User: How does a small helical binder cover a surface that mixes exposed aromatic and aliphatic side chains with charges of both signs? The target is a TonB C-terminal domain-containing protein from Capnocytophaga.

Target sequence: MKKYFLLVVTMMSFSVYAFKATESYFSIEKDSVLPDNSLAIEKVEPDEYPKMSNCQDANGTIEGFKKCLVAYFKENVQNAENLEGRVYLVFKVNADGKIEKVRIHSNQNALIEEGERLLKQMPLFVPAQKAGNPIEFTYTMPLTFKREKALKQEKYFSNPDVEAKWESCESAEDENKSLGKCIRKFMFERIATEDDGEEKSVYMLLKIDSDGNSMVEGIEGEDEALAREVYQKSREFPKFIPARKNGKLVGSINFVPIIFNKKETYDSSTPPDVYPQIKSCKDSFFTFGSFQKCLNEHVQRNFQYPELAAKYNIQRTVYVVFKIKEDKSVQILAALGDETQILRNEAIRIIKKLSVKAPAMKDGKPTFLVFIYPINFKLN

Starting 64-residue minibinder: MISLQELVETWMEIFANLKNQGDDEDSRKEISEAMEDLANELKSQGVSKETQEKIFEKVFELLK

Folding the sequences together gives this model.
């Protein structure tokens, strides 16, 4: 586990109640939208793979087939500079050696149109062979065109010496910690919520690179429509003044809780007298640092890299936002940083395994606390 | 536009095909990139986090 845990956790004590959002139903999203088991496609392994006409690498192997396809698409794509995104071309080389479109998938109509043109122009193949007979062969070809949102490839710090800044934002009270306040102010001015007497929290993980460009790494809230509105407004963020570490401009990772309808009586700025007691740790904790050491040991002890995540080289830091309640229960409020879910689910499993012996105490009474804990899933 | 059910069926077909096309590092990279594309598309359509979890459970079951 890396030192990032210490800084992210210390910046983020409190803020969120158990939230009962507007019911998120359009009930059509129930289990009925999930496929049963019927879409499994049987693997076909021909004795000879299709051979593209006019391709030197066409040698009956899968490697030769792939090389010929890559060369064809590379040489025949038109208007690549005006295309953006990814397209999935699903096609057959039929037993006559002709290309048949099965499906072209993209969220960009221009990419679907280009994919159709490219498949129509493909030359004839010698079809795949099995046991001396021509057979059809299905293949999926992903094509990638210019990605719009590339942040710099660099190290991103959760603990810069100087926080990234929103230059045009006024902060009358604390110039040293203005980024989160500025983002919250921006959101409160532009997003209306119904005042139903409940706090509504959205948790945002924002990367800002050393040039000041930003990207939302993750966003969650119990009210998913509200989280979506916050995400849409985040696309209007200006260029920021980057963070600094050791006098240099650096990339930063910024956790921003956005709490709508915050109640005046809620105050989480004061630390508890005693932190929660965890059964696997023998000590009572009077400081955050000693409690954090217990959390670190718990995570290390329970850490498992999911086998399929390792197989597919899925590597993420997952930021788990969780609440330890007065009744000793652990509630997950968000888990940010893995949109594919597999590492998110493992991070949640690790935190849910906390066995709380006693809650936090303040002025002789049990109290809840909210934590953010980064779990780093890295191979090697 | 297409329904969520049609979208999920399309993606399951794509994943099944990609899995069948190889198990080397390049093939596994394409599958991980396809997972990112699916995740982004579900998010852009406002699919609930709970439903996204169920869809990915099916994807990973297919990929076993």
């Amino acid at each position: 586990m890396k030192k990032y845990f210490l800084l992210v956790v210390t910046m983020m004590s409190f803020s969120v109640y158990a939230f009962k959002a507007t019911e998120s139903y359009f009930s059509i999203e129930k289990d009925s939208v999930l496929p049963d088991n019927s879409l499994a496609i049987e693997k076909v392994e021909p004795d000879e793979y299709p051979k593209m006409s006019n391709c030197q690498d066409a040698n009956g192997t899968i490697e030769g087939f792939k090389k010929c396809l890559v060369a064809y698409f590379k040489e025949n794509v038109q208007n690549a500079e005006n295309l953006e995104g990814r397209v999935y071309l699903v096609f057959k080389v039929n037993a006559d050696g002709k290309i048949e479109k099965v499906r072209i998938h993209s969220n960009q109509n221009a990419l679907i149109e280009e994919g159709e043109r490219l498949l129509k122009q493909m030359p004839l193949f010698v079809p795949a062979q099995k046991a001396g007979n021509p057979i059809e062969f299905t293949y999926t070809m992903p094509l990638t065109f210019k990605r719009e949102k590339a942040l710099k490839q660099e190290k991103y710090f959760s603990n810069p010496d100087v926080e990234a800044k929103w230059e045009s934002c006024e902060s009358a009270e604390d110039e040293n910690k203005s980024l989160g306040k500025c983002i919250r102010k921006f959101m409160f001015e532009r997003i209306a919520t119904e005042d139903d007497g409940e706090e509504k929290s959205v948790y945002m993980l924002l990367k800002i690179d050393s040039d000041g460009n930003s990207m939302v790494e993750g966003i969650e809230g119990e009210d998913e429509a509200l989280a979506r509105e916050v995400y849409q407004k985040s696309r209007e963020f200006p260029k920021f003044i980057p963070a600094r570490k050791n006098g240099k401009l650096v990339g930063s990772i910024n956790f921003v809780p956005i709490i709508f309808n915050k109640k005046e009586t809620y105050d989480s700025s004061t630390p508890p007298d005693v932190y929660p007691q965890i059964k696997s740790c023998k000590d009572s904790f009077f400081t955050f640092g000693s409690f954090q050491k217990c959390l670190n040991e718990h995570v290390q002890r329970n850490f498992q890299y999911p086998e399929l995540a390792a197989k597919y080289n899925i590597q993420r830091t997952v930021y788990v936002v969780f609440k330890i309640k007065e009744d000793k229960s652990v509630q997950i409020l968000a888990a940010l940083g893995d949109e594919t879910q597999i590492l998110r689910n493992e991070a949640i499993r690790i935190i849910k395994k906390l066995s709380v012996k006693a809650p936090a105490m303040k002025d002789g009474k049990p109290t809840f606390l909210v934590f953010i804990y980064p779990i780093n899933f890295k191979l090697n | 536009m297409i329904s969520l059910q049609e979208l999920v069926e399309t993606w399951m077909e794509i994943f099944a095909n990609l899995k069948n096309q190889g198990d080397d590092e390049d093939s596994r990279k394409e599958i991980s990139e396809a997972m990112e594309d699916l995740a982004n598309e579900l998010k852009s359509q406002g699919v609930s986090k709970e439903t996204q979890e169920k869809i990915f459970e099916k994807v990973f079951e297919l990929l076993k």

Expert: It has to bury the nonpolar patches while giving nearby polar groups suitable partners. The structures and binding effects here are all model predictions, so experiments could disagree. Each candidate carries substitutions in the binder and is compared with the parent sequence, the best design up to that point.

User: Binder R28 contacts target K311 and Y312, while binder K43 and K58 only graze the surface. Is R28->K/K43->H/K58->Y a gain-of-binding candidate?

Expert: No, predicted binding is neutral, and the parent sequence stays. K28 keeps the packing but loses a hydrogen bond to the backbone of target K311. H43 rests on target Y231, and Y58 on target L34 and P35, perhaps offsetting that loss.

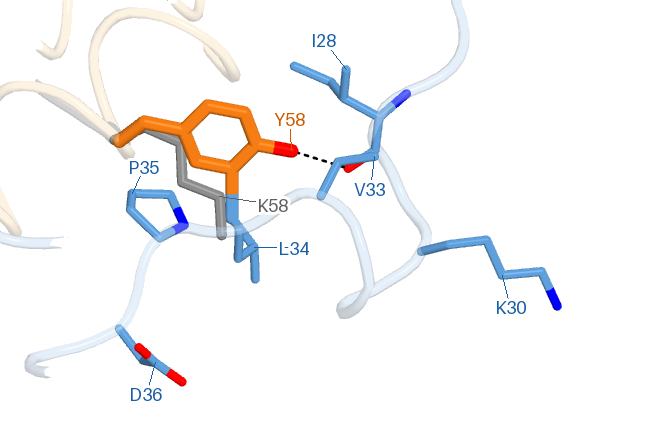
K58->Y near target L34 and P35, with the old side chain gray, the new one orange and target residues blue. Throughout, dashed lines are the polar contacts of just the one model drawn; the text follows the consensus of the predictions, so the two can differ.

User: Binder L18 touches target T140, and binder F56 touches target T340 and Q341. How does L18->Y/F56->I stack up against the parent sequence?

Expert: Far behind it in predicted binding. Y18 reaches target Y88, T140 and P142, while I56 keeps only target Q341. The binder shifts, and its E30 loses a salt bridge to target R86. The tyrosine may be too bulky, though neither substitution is isolated.

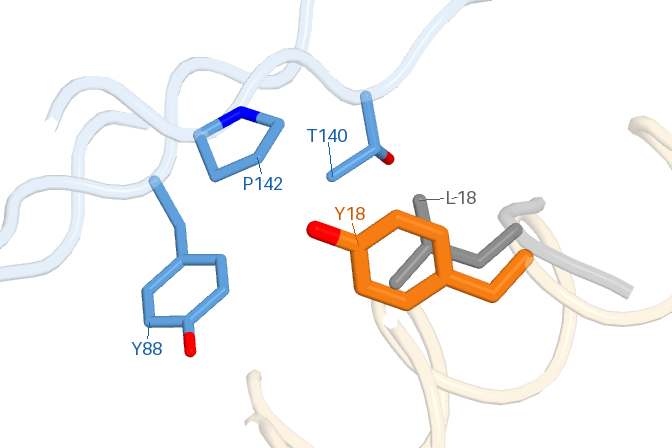
L18->Y with target Y88, T140 and P142.

User: Binder I14 lies against target Y88 and H105, binder Q21 hydrogen-bonds to target K66 and T140, and binder D23 pairs with target K311. Any binding benefit from I14->R/Q21->N/D23->E?

Expert: None, it is a large predicted liability. E23 keeps the salt bridge, but the shorter N21 finds no lasting contact, and R14 sits near target R86 in a shifted pose. Replacing nonpolar packing with like-charge repulsion plausibly contributes.

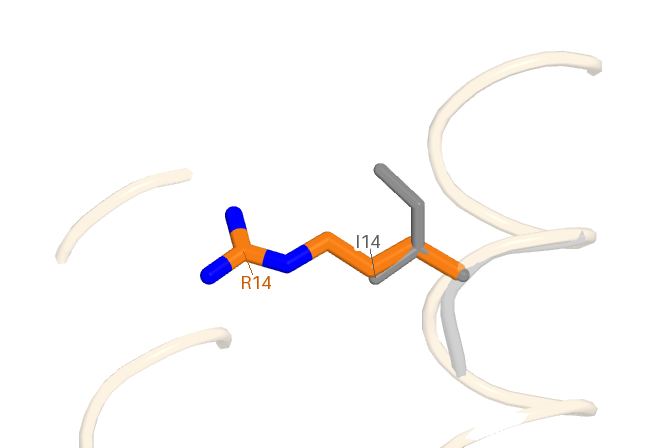
I14->R, with the old binder overlaid on the new pose.

User: In helix 2, S32 grazes target Y312, and E33 forms a salt bridge with target R86. Does S32->V/E33->D weaken or strengthen the grip?

Expert: It strengthens the predicted grip, and this becomes the parent sequence. V32 nestles against target I314, and binder M35 gains target I342, while D33 gives up the salt bridge. The added nonpolar contact probably outweighs that loss.

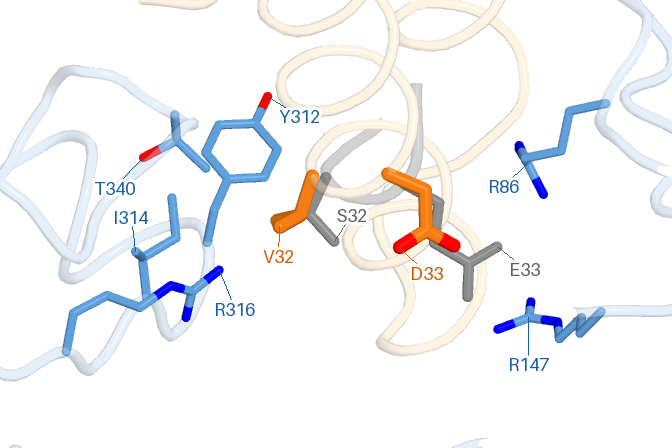
S32->V/E33->D with target R86, Y312 and I314.

User: Binder I31 leans on target Y312, and binder E41 hydrogen-bonds to target H105. Predict the consequence of I31->Y/E41->S for engagement.

Expert: Much weaker engagement is expected. Y31 still meets target Y312, but S41 hardly reaches target H105. The missing hydrogen bond, the larger ring or both could be responsible.

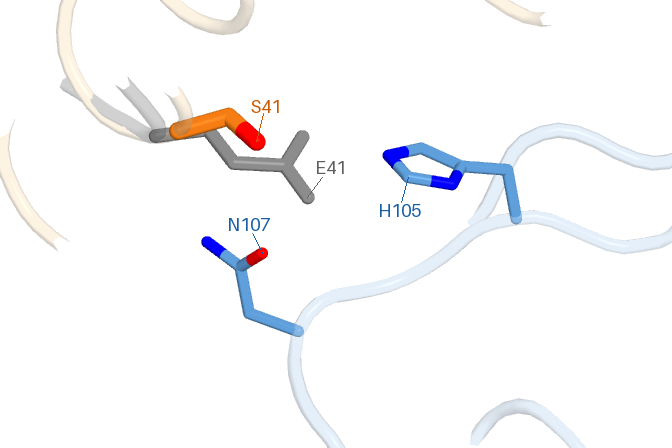
E41->S with target H105 and N107.

User: Binder Q21 contacts target Y139 and T140. Binder K54 and K58 touch target L34, with K58 also bonding to the backbone of target P35. Does Q21->H/K54->L/K58->W count as a gain of binding?

Expert: No, it loses predicted binding. H21 retains the backbone bond to target T140, L54 leaves target L34, and W58 covers target V33 and L34 without the lysine's hydrogen bond. Binder V8, N20 and I55 also lose contacts, so the cost may be spread out.

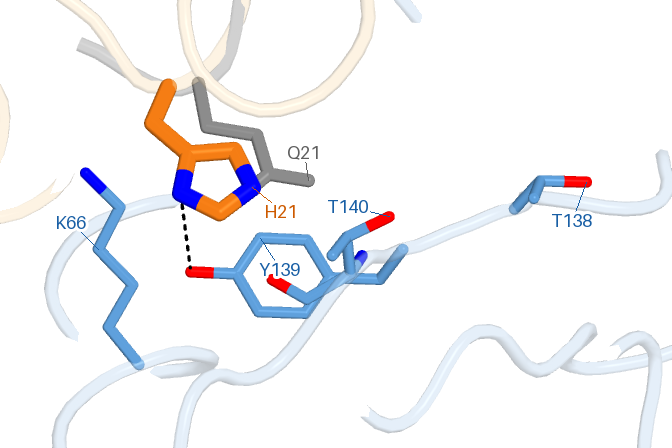
Q21->H with target K66, Y139 and T140.

User: Binder R28, A34 and E41 meet target Y312, Y88 and H105, respectively. How does R28->M/A34->Y/E41->T compare with the parent sequence?

Expert: Far behind on computed binding. M28 touches target K311 and Y312, Y34 hydrogen-bonds to target H105, and T41 contacts target F26 instead. Binder T10, W11 and L18 all lose packing, suggesting that the large ring may crowd helix 1 away from the target's strands.

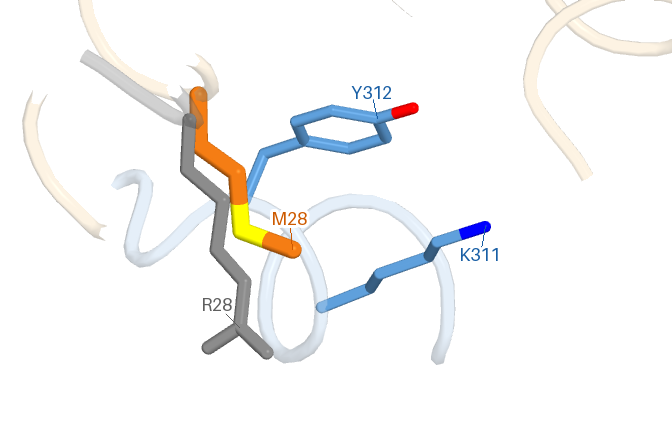
R28->M with target K311 and Y312.

User: Binder E13 touches target I41 and pairs with target R103, while binder F60 sits against target L308, Q341 and I342. Any benefit from E13->W/F60->W?

Expert: No predicted benefit or harm, so neither is kept. W13 trades the salt bridge for packing against target L39, I41 and R103. W60 adds target Y312 and I314 and a backbone bond to target T340. Losses at binder N17, M35 and L63 may cancel the gains.

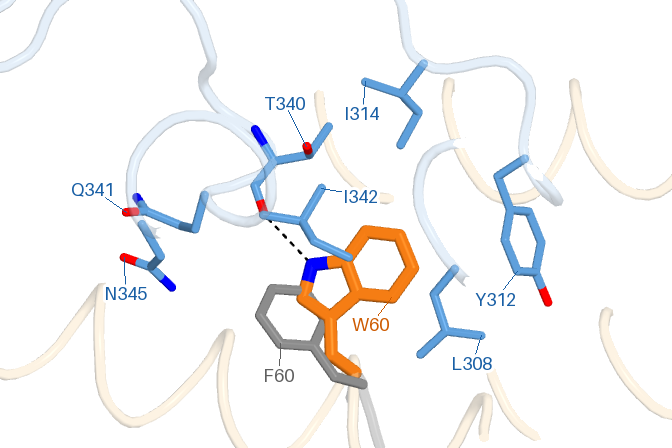
F60->W with target L308, Y312, I314, T340 and I342.

User: Binder F15 has no stable target contact, D33 skims target R86 and Y88, and K54 rests on target L34. Does F15->I/D33->Y/K54->H loosen or tighten the grip?

Expert: It tightens the modelled grip, and all three enter the parent sequence. Y33 lies against target R86, I15 stays out of contact, and H54 only brushes target L34. Aromatic rings pair well with arginine, which is a plausible explanation, but the other substitutions may contribute.

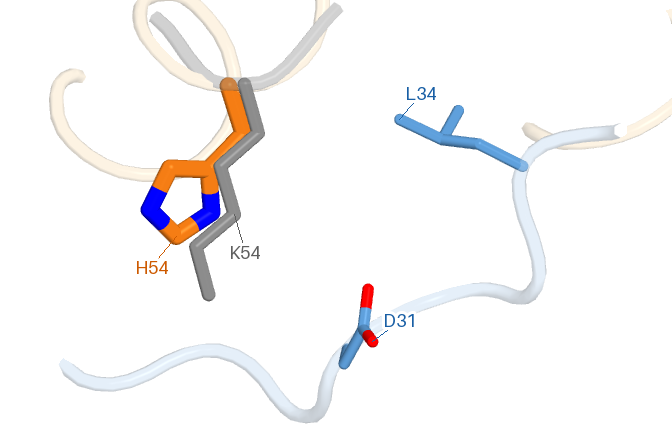
K54->H with target D31 and L34.

User: In helix 3, F56 contacts target T340 and Q341, and K58 contacts target L34. What does F56->M/K58->F do to engagement?

Expert: Little change is predicted, so the parent sequence stands. M56 keeps only target Q341, and F58 has no consistent partner. The lost contacts seem to matter little.

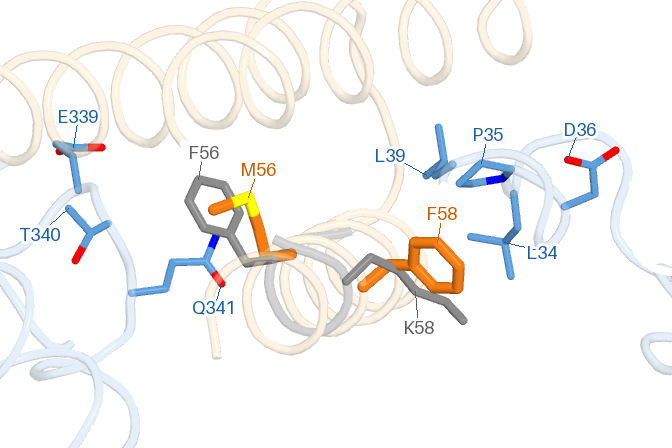
F56->M/K58->F with target L34, T340 and Q341.

User: Binder A39 touches target E339, and binder E53 pairs with target R344. Should A39->S/E53->S be considered a gain of binding?

Expert: No, computed binding is neutral, and it is not carried forward. S39 hydrogen-bonds to the side chain and backbone of target E339, while S53 loses the salt bridge. One polar interaction may simply replace another.

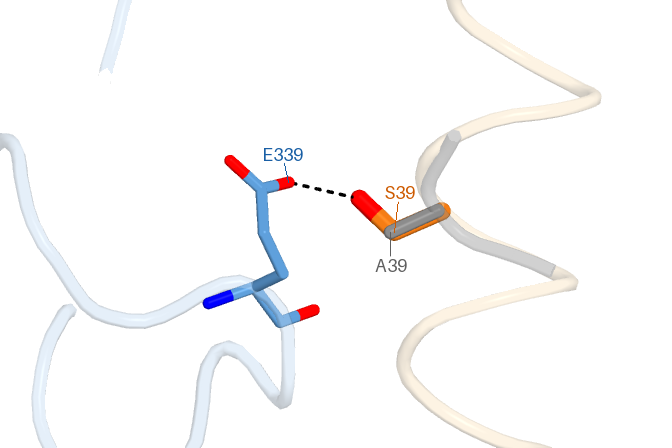
A39->S with target E339.

User: Binder L4 now lacks a regular partner, and the backbone of binder S44 bonds to target R228. Where does L4->T/S44->M stand against the parent sequence?

Expert: Roughly level in predicted binding, so the parent sequence remains. T4 touches target V33, and M44 keeps the bond to target R228, presumably because a backbone interaction depends little on the side chain.

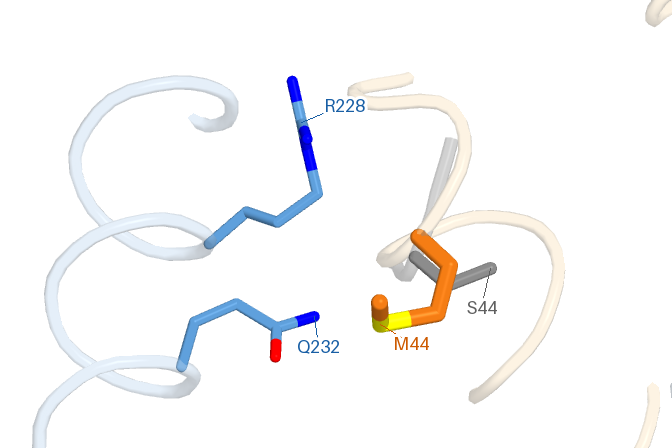
S44->M with target R228 and Q232.

User: Binder E30 pairs with target R86 and touches target P142, while binder I31 and E41 meet target Y312 and H105. Any benefit from E30->Q/I31->M/E41->L?

Expert: None, the predicted penalty is large. Q30 and M31 keep their packing partners, but the salt bridge disappears, and L41 cannot hydrogen-bond to target H105 through its side chain. Removing two carboxylates facing the target's strands is a likely cause, though M31 may share the blame.

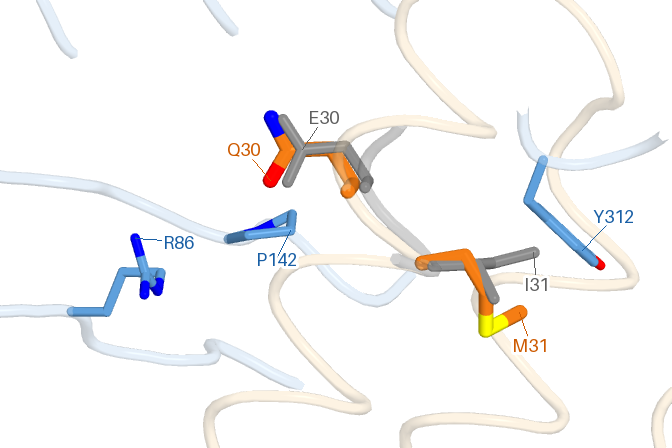
E30->Q/I31->M with target R86, P142 and Y312.

User: Binder I31 contacts target Y312. Binder K49 pairs with target E220, bonds through its backbone to target E224 and lies near target R344. Predict the effect of I31->W/K49->E.

Expert: Predicted engagement is far weaker. W31 still touches target Y312, but E49 loses the lysine's partners and merely skims target Q341. Repulsion from the acidic patch is plausible, as is crowding by the tryptophan.

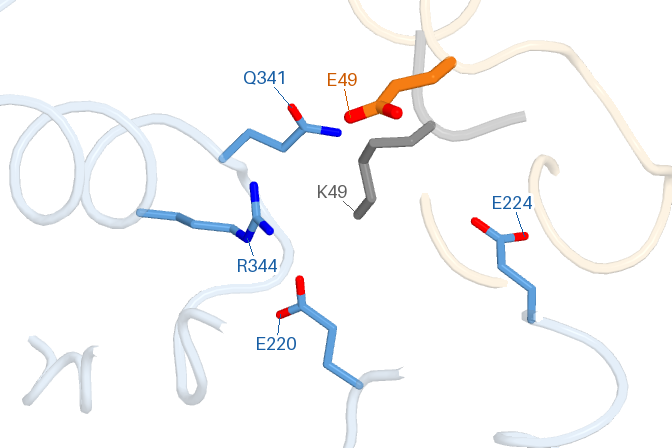
K49->E with target E220, E224, Q341 and R344.

User: Which design comes out best, and what does this target want?

Expert: The best predicted binder carries F15->I/S32->V/E33->Y/K54->H relative to the start, and its interface is modelled with confidence.

Final sequence: MISLQELVETWMEIIANLKNQGDDEDSRKEIVYAMEDLANELKSQGVSKETQEHIFEKVFELLK

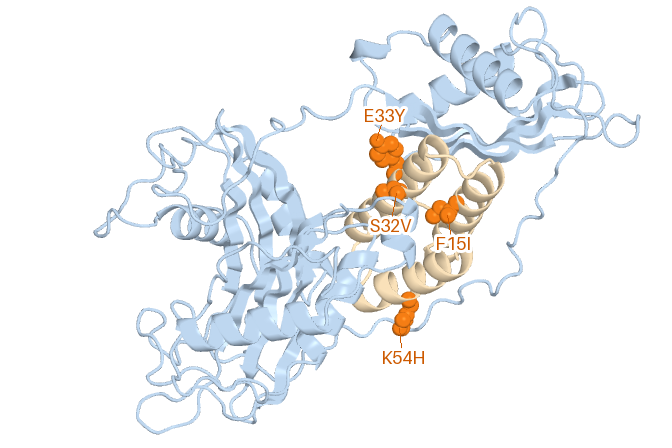
The final complex, with the target pale blue, the binder pale orange and side chains that differ from the start as orange spheres.

Against the target's strands, the predictions favor nonpolar binder W11, I14 and L18 and a small A34, covering target Y88, H105, T140 and P142. Around these, they favor acidic binder E30 and D37 and aromatic Y33 at target R86, binder E41 at target H105, and a hydrogen-bonding binder Q21 at target T140.

On the patch around target Y312, I314 and I342, they favor hydrophobic binder I31, V32, M35 and F60. Binder K49 supplies a positive charge for target E220. Binder positions 4, 13, 39, 44 and 53 appear more forgiving.

The predictions argue against a positive charge at binder position 14, a negative one at 49, large rings at 18 or 34, and replacing I31 or E41. Each warning comes from combined substitutions, so the individual culprits remain uncertain. Overall, they favor added packing that leaves the contacts along the target's strands largely intact.